# Nanobody variants against a Bacillota nucleotidyl transferase domain protein

An aspartate on a β-strand marks the site examined here, forming an acidic patch with a second aspartate nearby. It belongs to the target, a polymerase nucleotidyl transferase domain-containing protein from Bacillota.

Target sequence, possibly one domain of the protein: MINSEIIIKKLKEELEPLQYVHAMWLEGADAIGQADEYSDIDIYIDIEDEHEQEAIDKVENILSRVSEIDYKYVMNHGHPKLRQRIYHLKGSSEYLMIDFCWQLHSRDKEEYVYIKGNTIEAAKVIFDKSEIIRYKDYKEEDYKSFNIEALEECKYRYSQHCRVEKYIHRGMYLEAYAYYNRYVLEPLINVLRMIYTPAHAHYYLIHISQHLPKNEVEKLQFFAQVSSLKDIEDKIPQAKIWFSELVERLKELGME

Starting binder, a 121-residue nanobody (VHH): QLQLVETGGGLVKPGGSLRLSCVVSGFDIRLHAMAWVRQAPGKELEWVSSISFNGDKTYYEDSVKGRFTISTDNAKNTLYLQMSSLKPEDTAVYYCARVKKFGGKYGIDHWGQGTQVTVSS

Folding the sequences together gives this model.
Amino acid sequence: MINSEIIIKKLKEELEPLQYVHAMWLEGADAIGQADEYSDIDIYIDIEDEHEQEAIDKVENILSRVSEIDYKYVMNHGHPKLRQRIYHLKGSSEYLMIDFCWQLHSRDKEEYVYIKGNTIEAAKVIFDKSEIIRYKDYKEEDYKSFNIEALEECKYRYSQHCRVEKYIHRGMYLEAYAYYNRYVLEPLINVLRMIYTPAHAHYYLIHISQHLPKNEVEKLQFFAQVSSLKDIEDKIPQAKIWFSELVERLKELGME
Amino acid sequence: QLQLVETGGGLVKPGGSLRLSCVVSGFDIRLHAMAWVRQAPGKELEWVSSISFNGDKTYYEDSVKGRFTISTDNAKNTLYLQMSSLKPEDTAVYYCARVKKFGGKYGIDHWGQGTQVTVSS
């Protein structure tokens, strides 16, 4: 059985000796010791810019010698300092996607500093030759300005529920569902994130069941589970009450 | 509904200038990182410039530094790319993009339709 440990070990053995590779680390479930049989792997290396193509070719060569690469996707976003590809290896779990990122050494390193003790974005260092992986203390002020502006946008959306209600009156479920998600559900998610994970308010639903208290997850799930126009209509007033409560909790935390 | 609409492209002589605009609707441009990316015929997509939310930080690809300026007008919810000293090598379709960053990687979750810039004598 080809698993994450085999893949990581082979990559480490062949990448660590290369002078143009400064570091290799993991993020995600592996970085916090919570990987299971459904986990993918998020692998990063720091490489000298002038060796970019060589480093990409090397990684693909290593992976192909572990097993056939039966899926490959190049993330063509054009970023000057990041390259990203998704792989799957034949004979590994169907869930074991390899999300591989090459970070060019010349990137602005201040944008890639981890927060001490943060379990949401954590690094597990495989090797680091050049102090690539760095940490800073959490500072609320670093996120407050962004979150205050995001909160005001959420309040705007809660003032606009007529945009959902019109489609309910018209009997148009698909439109009502889309507008319900945008104007009712998303603001609840965002405000919950501002309360519990303010440094990661942009994470939306990513791993939210692990990041929020169970009672909040259950209540959010109640609002996410809509199956009819009547259901949407009935849940809007309840969502308004909860949103108001969450906003008040943010005020008590100093968000406004 | 999210929309990014690029305008301002056209035909220009070498050494000339153009200003590209990207009018954004469906989200507040202040709350997102934004980028200009381009694709010349037969070439790969190339990041040109980016700007952080609130406009605090800008980034430029080496070949355009000193010639291109990215900016925003928050009141108009609009992203700009001021291009000067244009060269034939700048000929491409230019796309406005919304950027999201997760951990040590990032993605583009929305693109415009693009605007053609042609630099020729």

All structures and all effects on binding are computed, not measured. Numbering is sequential along each chain and follows no antibody scheme.

The aspartate is target D99. In the starting model, it and target D42 form salt bridges with K105 in the binder's CDR3 loop. CDR1 and CDR2 meet a target helix at F146, while the binder's framework lies against the target loop from H77 to P80. Each variant is built on the current lead, initially the starting design, and compared with it.

## 1. K101R

Next to the current lead, the K101R variant is predicted to bind the target worse. In CDR3, K101 only grazes target E111, Y112 and H202, and with arginine the binder cannot be placed reliably. The charge is conserved, and these faint contacts do not explain the loss. K101 stays.

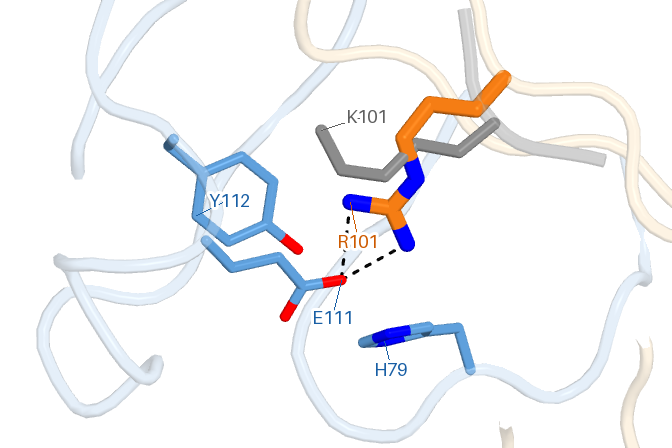
K101R is shown with the old side chain in gray, the new one in orange, and target H79, E111 and Y112 in blue. Here and below, any dashes link polar atoms that lie close in one sampled model; the text counts only contacts that most of the models share.

## 2. F53P and G104H

F53P and G104H are evaluated together for their effect on binding, and the prediction is unfavorable. In the lead, F53 of CDR2 rests on target F146, and the backbone of G104 in CDR3 hydrogen-bonds to target E27 and Q103. The variant yields no dependable complex. Proline removes an aromatic ring and histidine may crowd the CDR3 backbone, but their effects cannot be separated. Neither is kept.

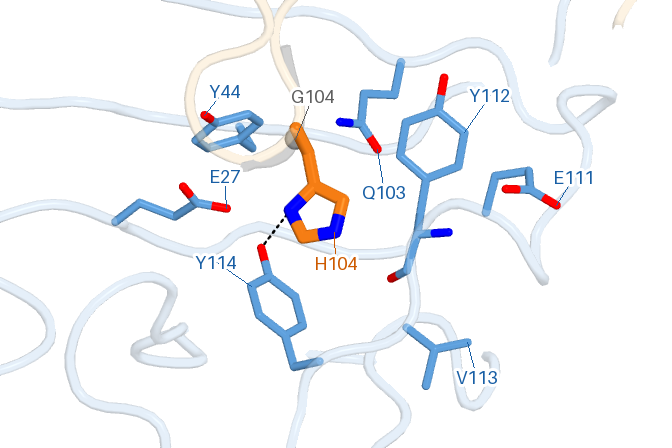
G104H is shown near target E27, Y44, Q103 and Y112.

## 3. K57R

With K57R, predicted binding stays about where it is. K57 of CDR2 forms a salt bridge with target E111, whereas arginine pairs with target D108 and lies against E110. Binder L45 and Y106 also lose contact with target H77. Trading one acidic partner for another appears to bring no net benefit, and the lead keeps K57.

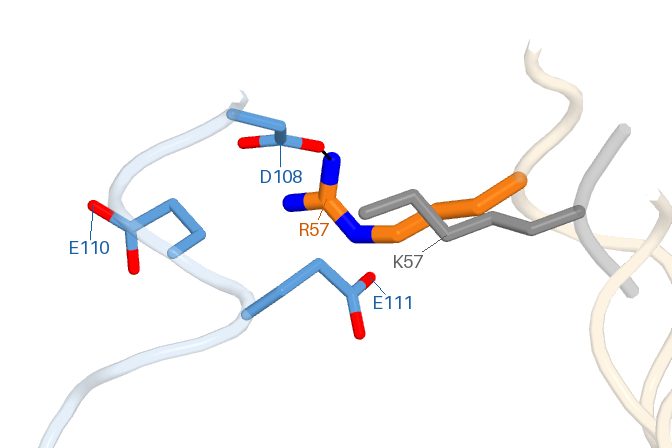
K57R is shown with target D108, E110 and E111.

## 4. N54L

The binder is changed by N54L, and what follows is a predicted enhancement of binding. N54 in CDR2 has no consistent target partner, but leucine settles against S145, F146 and E149 on the target helix. In neighboring CDR1, R30 gains a salt bridge with target E149 and L31 gains contact with target A150. A nonpolar side chain here plausibly extends the hydrophobic cover over F146 and helps seat both loops. N54L is carried forward.

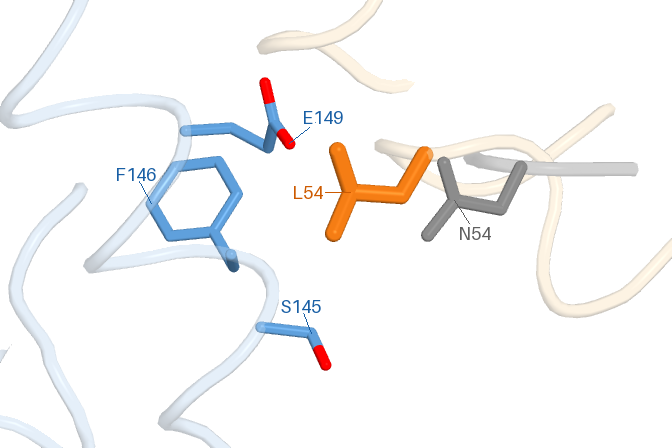
N54L is shown with target S145, F146 and E149.

## 5. L31D

In the computational screen, L31D is predicted to weaken binding sharply. L31 of CDR1 lies against target F146, E149, A150 and E153, and the aspartate variant has no credible bound arrangement. The likely cost is twofold: nonpolar contact is lost, and a negative charge arrives beside two glutamates. The lead is unchanged.

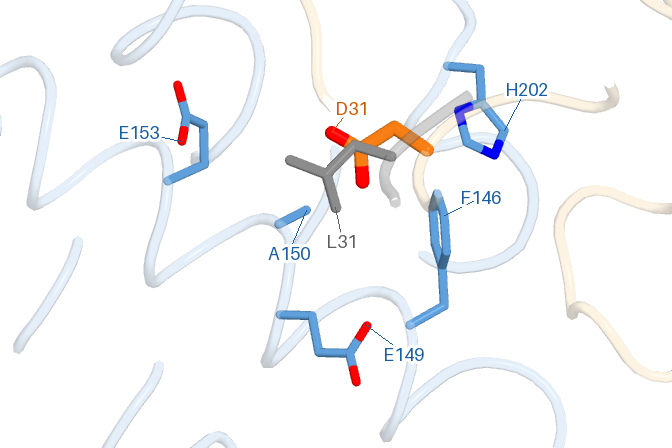
L31D is shown among target F146, E149, A150 and E153.

## 6. L54I

The L54I variant's predicted affinity probably stays level with the current lead. Leucine touches target S145, F146 and E149, while isoleucine retains only F146. Elsewhere, binder K105 gains packing against target C101 and loses it against D42. Nonpolar contact with F146, which both isomers supply, may be what matters at position 54. L54 stays.

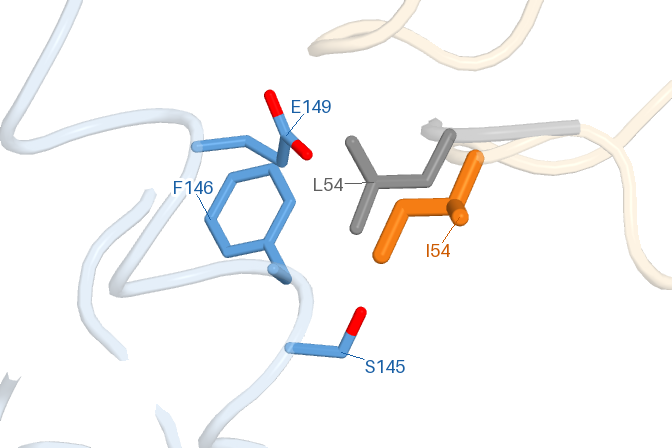
L54I is shown beside target S145, F146 and E149.

## 7. Y106G

Compared with the current lead, the Y106G variant is expected to bind far worse. The ring of Y106 in CDR3 sits against target H79 and L82, and without it the model finds no reliable placement. Glycine removes that packing surface and probably loosens the loop as well. Y106 is retained.

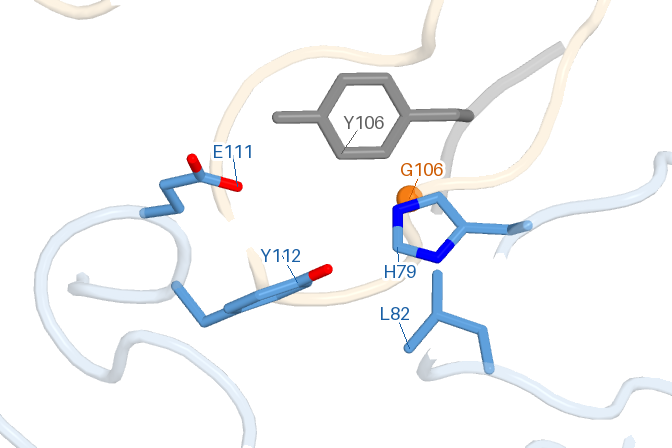
Y106G is shown with target H79, L82, E111 and Y112.

## 8. G104L

G104L is assessed for its effect on binding, and the computed call is strongly unfavorable. Binder G104 makes backbone hydrogen bonds to target E27 and Q103, whereas the leucine variant gives no trustworthy complex. Glycine has no side chain and reaches backbone angles that other residues find costly, and either property could be needed for this close approach. G104 stays.

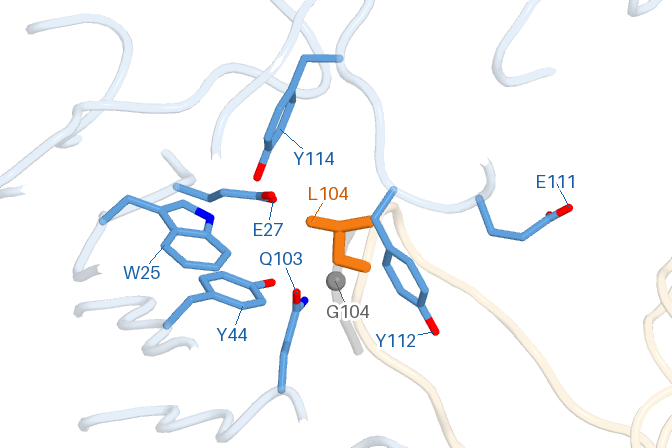
G104L is shown among target W25, E27, Y44 and Q103.

## 9. R30Q and K105H

With R30Q and K105H, predicted binding drops steeply. In the lead, binder R30 pairs with target E149, while binder K105 bridges to target D42 and D99 and lies along Y44 and Q84. The variant cannot be positioned with confidence. Glutamine is neutral and histidine mostly so, which suggests that lost salt bridges are responsible, although each mutation's share is unknown. Both are dropped.

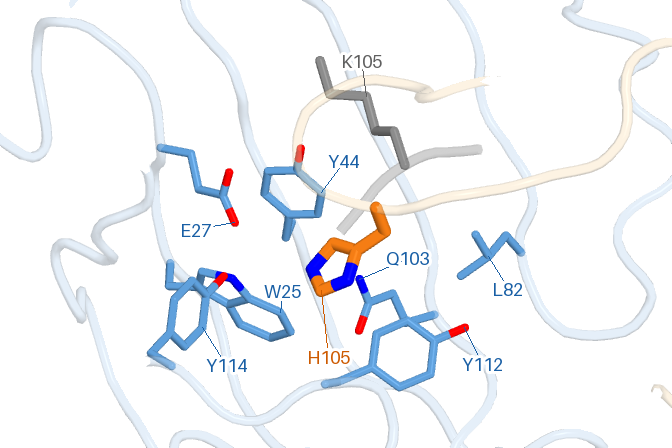
K105H is shown near target E27, Y44, L82 and Q103.

## 10. G104W

Changing the binder by G104W leads to a severe predicted impairment of binding. The glycine's backbone bonds to target E27 and Q103 again give way to an uncertain complex. Aromatic and aliphatic replacements both fare badly, which points to a limit on space or backbone shape. The lead keeps G104.

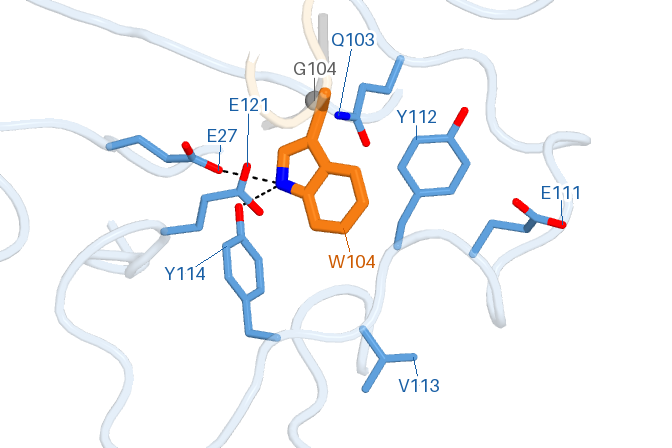
G104W is shown among target E27, Q103, Y112 and E121.

## 11. F53W and K105Y

In the screen, F53W with K105Y is predicted to weaken binding greatly. Tryptophan enlarges the binder ring that meets target F146, and tyrosine removes the charge that pairs with target D42 and D99. No convincing bound structure emerges. Loss of that charge would fit both this variant and the one containing K105H, but neither tests position 105 alone. The lead is unchanged.

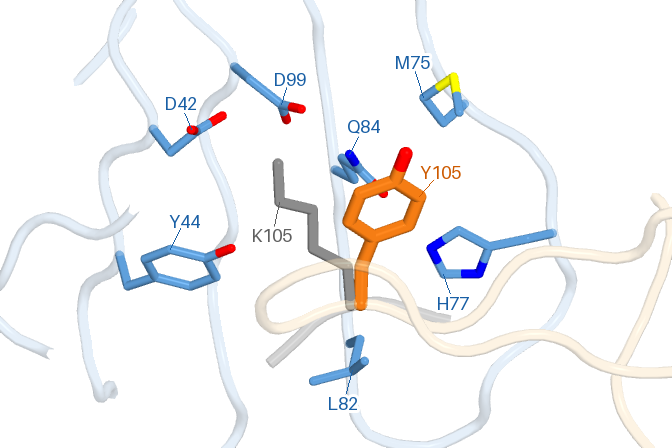
K105Y is shown with target D42, Y44, Q84 and D99.

## 12. D28T

The D28T variant's modelled affinity probably rises above that of the current lead. D28 in CDR1 only brushes target E153, while threonine rests against it and hydrogen-bonds to both E153 and target R182. A neutral hydroxyl can donate and accept hydrogen bonds, so it likely suits this mixed-charge spot better than a carboxylate that E153 would repel. D28T joins N54L in the lead.

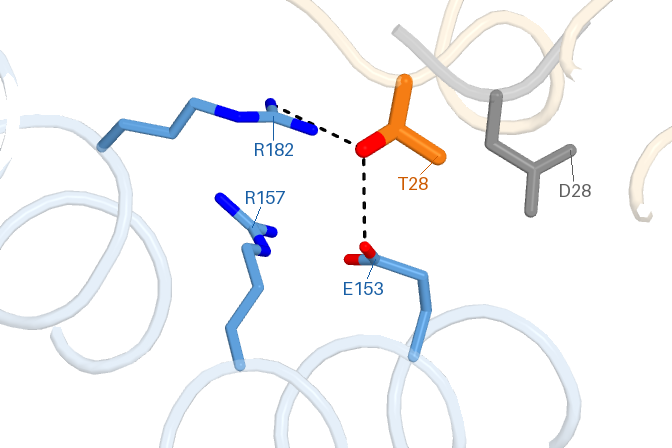
D28T is shown with target E153, R157 and R182.

## 13. G107Y

Next to the current lead, the G107Y variant is predicted to bind the target better. G107 in CDR3 makes no lasting contact, whereas tyrosine lies against target M75 and hydrogen-bonds to target D99. The backbone of binder G104 also gains a hydrogen bond to target Y44. Unlike position 104, this glycine seems to border free space that a ring with a polar tip can fill. G107Y is carried forward.

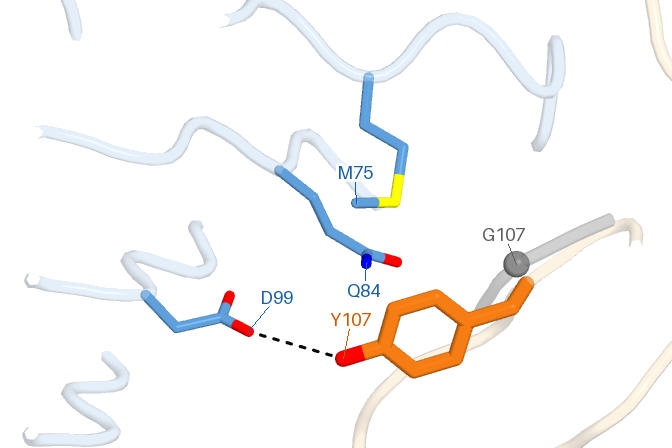
G107Y is shown with target M75, Q84 and D99.

## 14. L31Y and F102I

L31Y and F102I are evaluated as a pair, and the predicted effect on binding is favorable. Binder Y31 keeps the leucine's contacts with target F146, A150 and E153, exchanges E149 for N190, and adds hydrogen bonds to E153 and the A150 backbone. In CDR3, I102 meets target Y203 and I206, as F102 does. The hydrogen bond from binder T28 to target R182 also reappears. The new bonds make Y31 a plausible contributor, but the gain can be assigned only to the pair. Both mutations enter the lead.

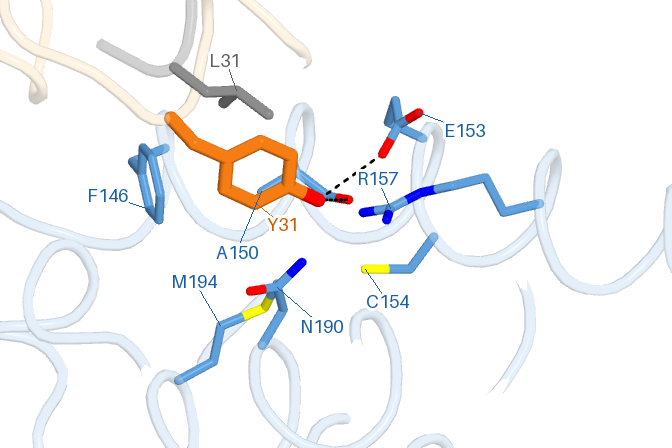
L31Y is shown among target F146, A150, E153 and N190.

## 15. Y31D

With Y31D, computed binding falls by a wide margin. The packing and hydrogen bonds of binder Y31 disappear, and the aspartate sits close to the like charge of target E153. This echoes L31D and supports the inference that a short acidic side chain both underfills this spot and is repelled by it. Y31 stays.

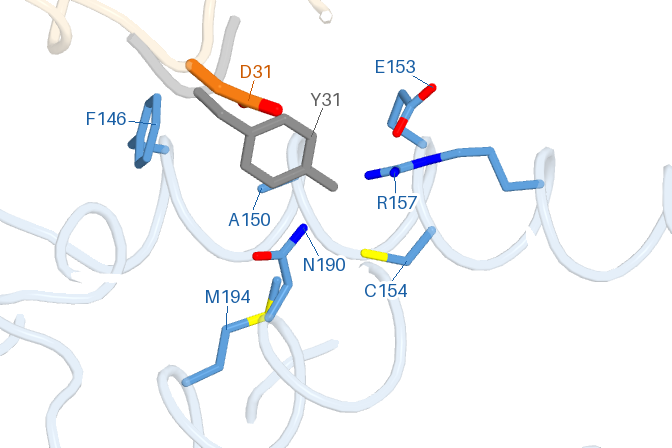
Y31D is shown among target F146, A150, E153 and N190.

## 16. Y59I

The binder is changed by Y59I, with essentially no net effect predicted for binding. Y59 in CDR2 leans on target P80, while isoleucine finds no regular partner. Elsewhere, binder Y106 gains contact with target Y112. Either the P80 contact contributes little or the new one offsets its loss. The lead keeps Y59.

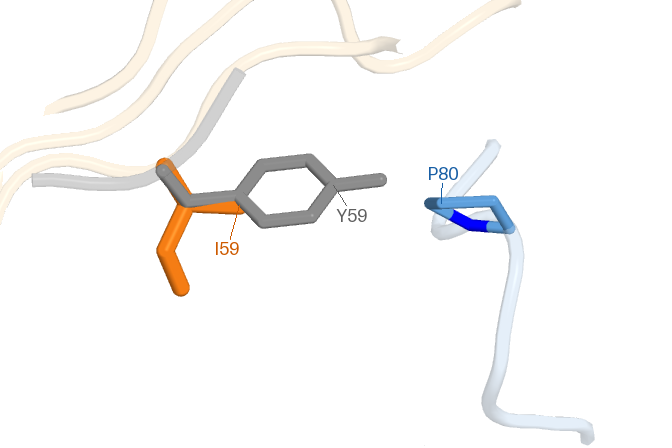
Y59I is shown beside target P80.

## Final design

The best design overall is variant 14, which carries D28T, L31Y, N54L, F102I and G107Y. It is predicted to bind far better than the starting design, and its interface is modelled with confidence.

Final sequence: QLQLVETGGGLVKPGGSLRLSCVVSGFTIRYHAMAWVRQAPGKELEWVSSISFLGDKTYYEDSVKGRFTISTDNAKNTLYLQMSSLKPEDTAVYYCARVKKIGGKYYIDHWGQGTQVTVSS

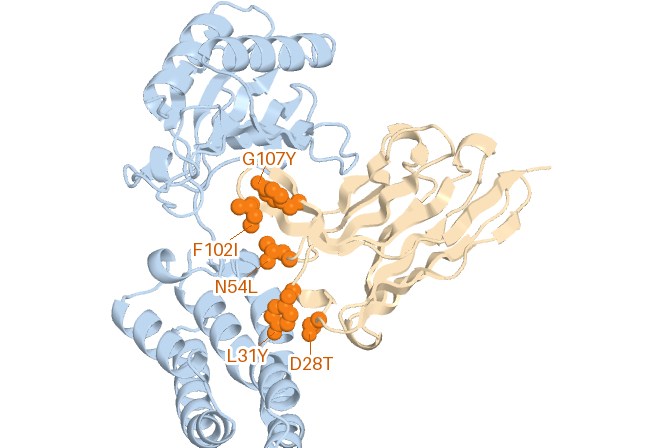
The whole final complex is shown with the target in pale blue, the binder in pale orange, and side chains that differ from the start as orange spheres.

## What the target favors in a binder

The predictions favor a CDR3 that fits closely against the target's strands and adjoining loops. Glycine is preferred at binder position 104, where the backbone bonds to target E27, Y44 and Q103. Tyrosine suits position 106, against target H79 and L82, and position 107, where it reaches target M75 and D99. Lysine at 105 complements target D42 and D99, although the evidence from replacing it comes only from paired mutations.

Along the target helix bearing F146 and E153, the predictions favor leucine or isoleucine at binder position 54, a small neutral hydrogen-bonding residue such as threonine at 28, and a large uncharged residue at 31, where tyrosine ranks best in combination with I102. Binder positions 57 and 59 each tolerate the replacement tried.

The predictions argue against arginine at binder position 101, for reasons the contacts leave open. They argue most strongly against bulk at 104, removing the side chain at 106, and placing aspartate at 31 beside target E153.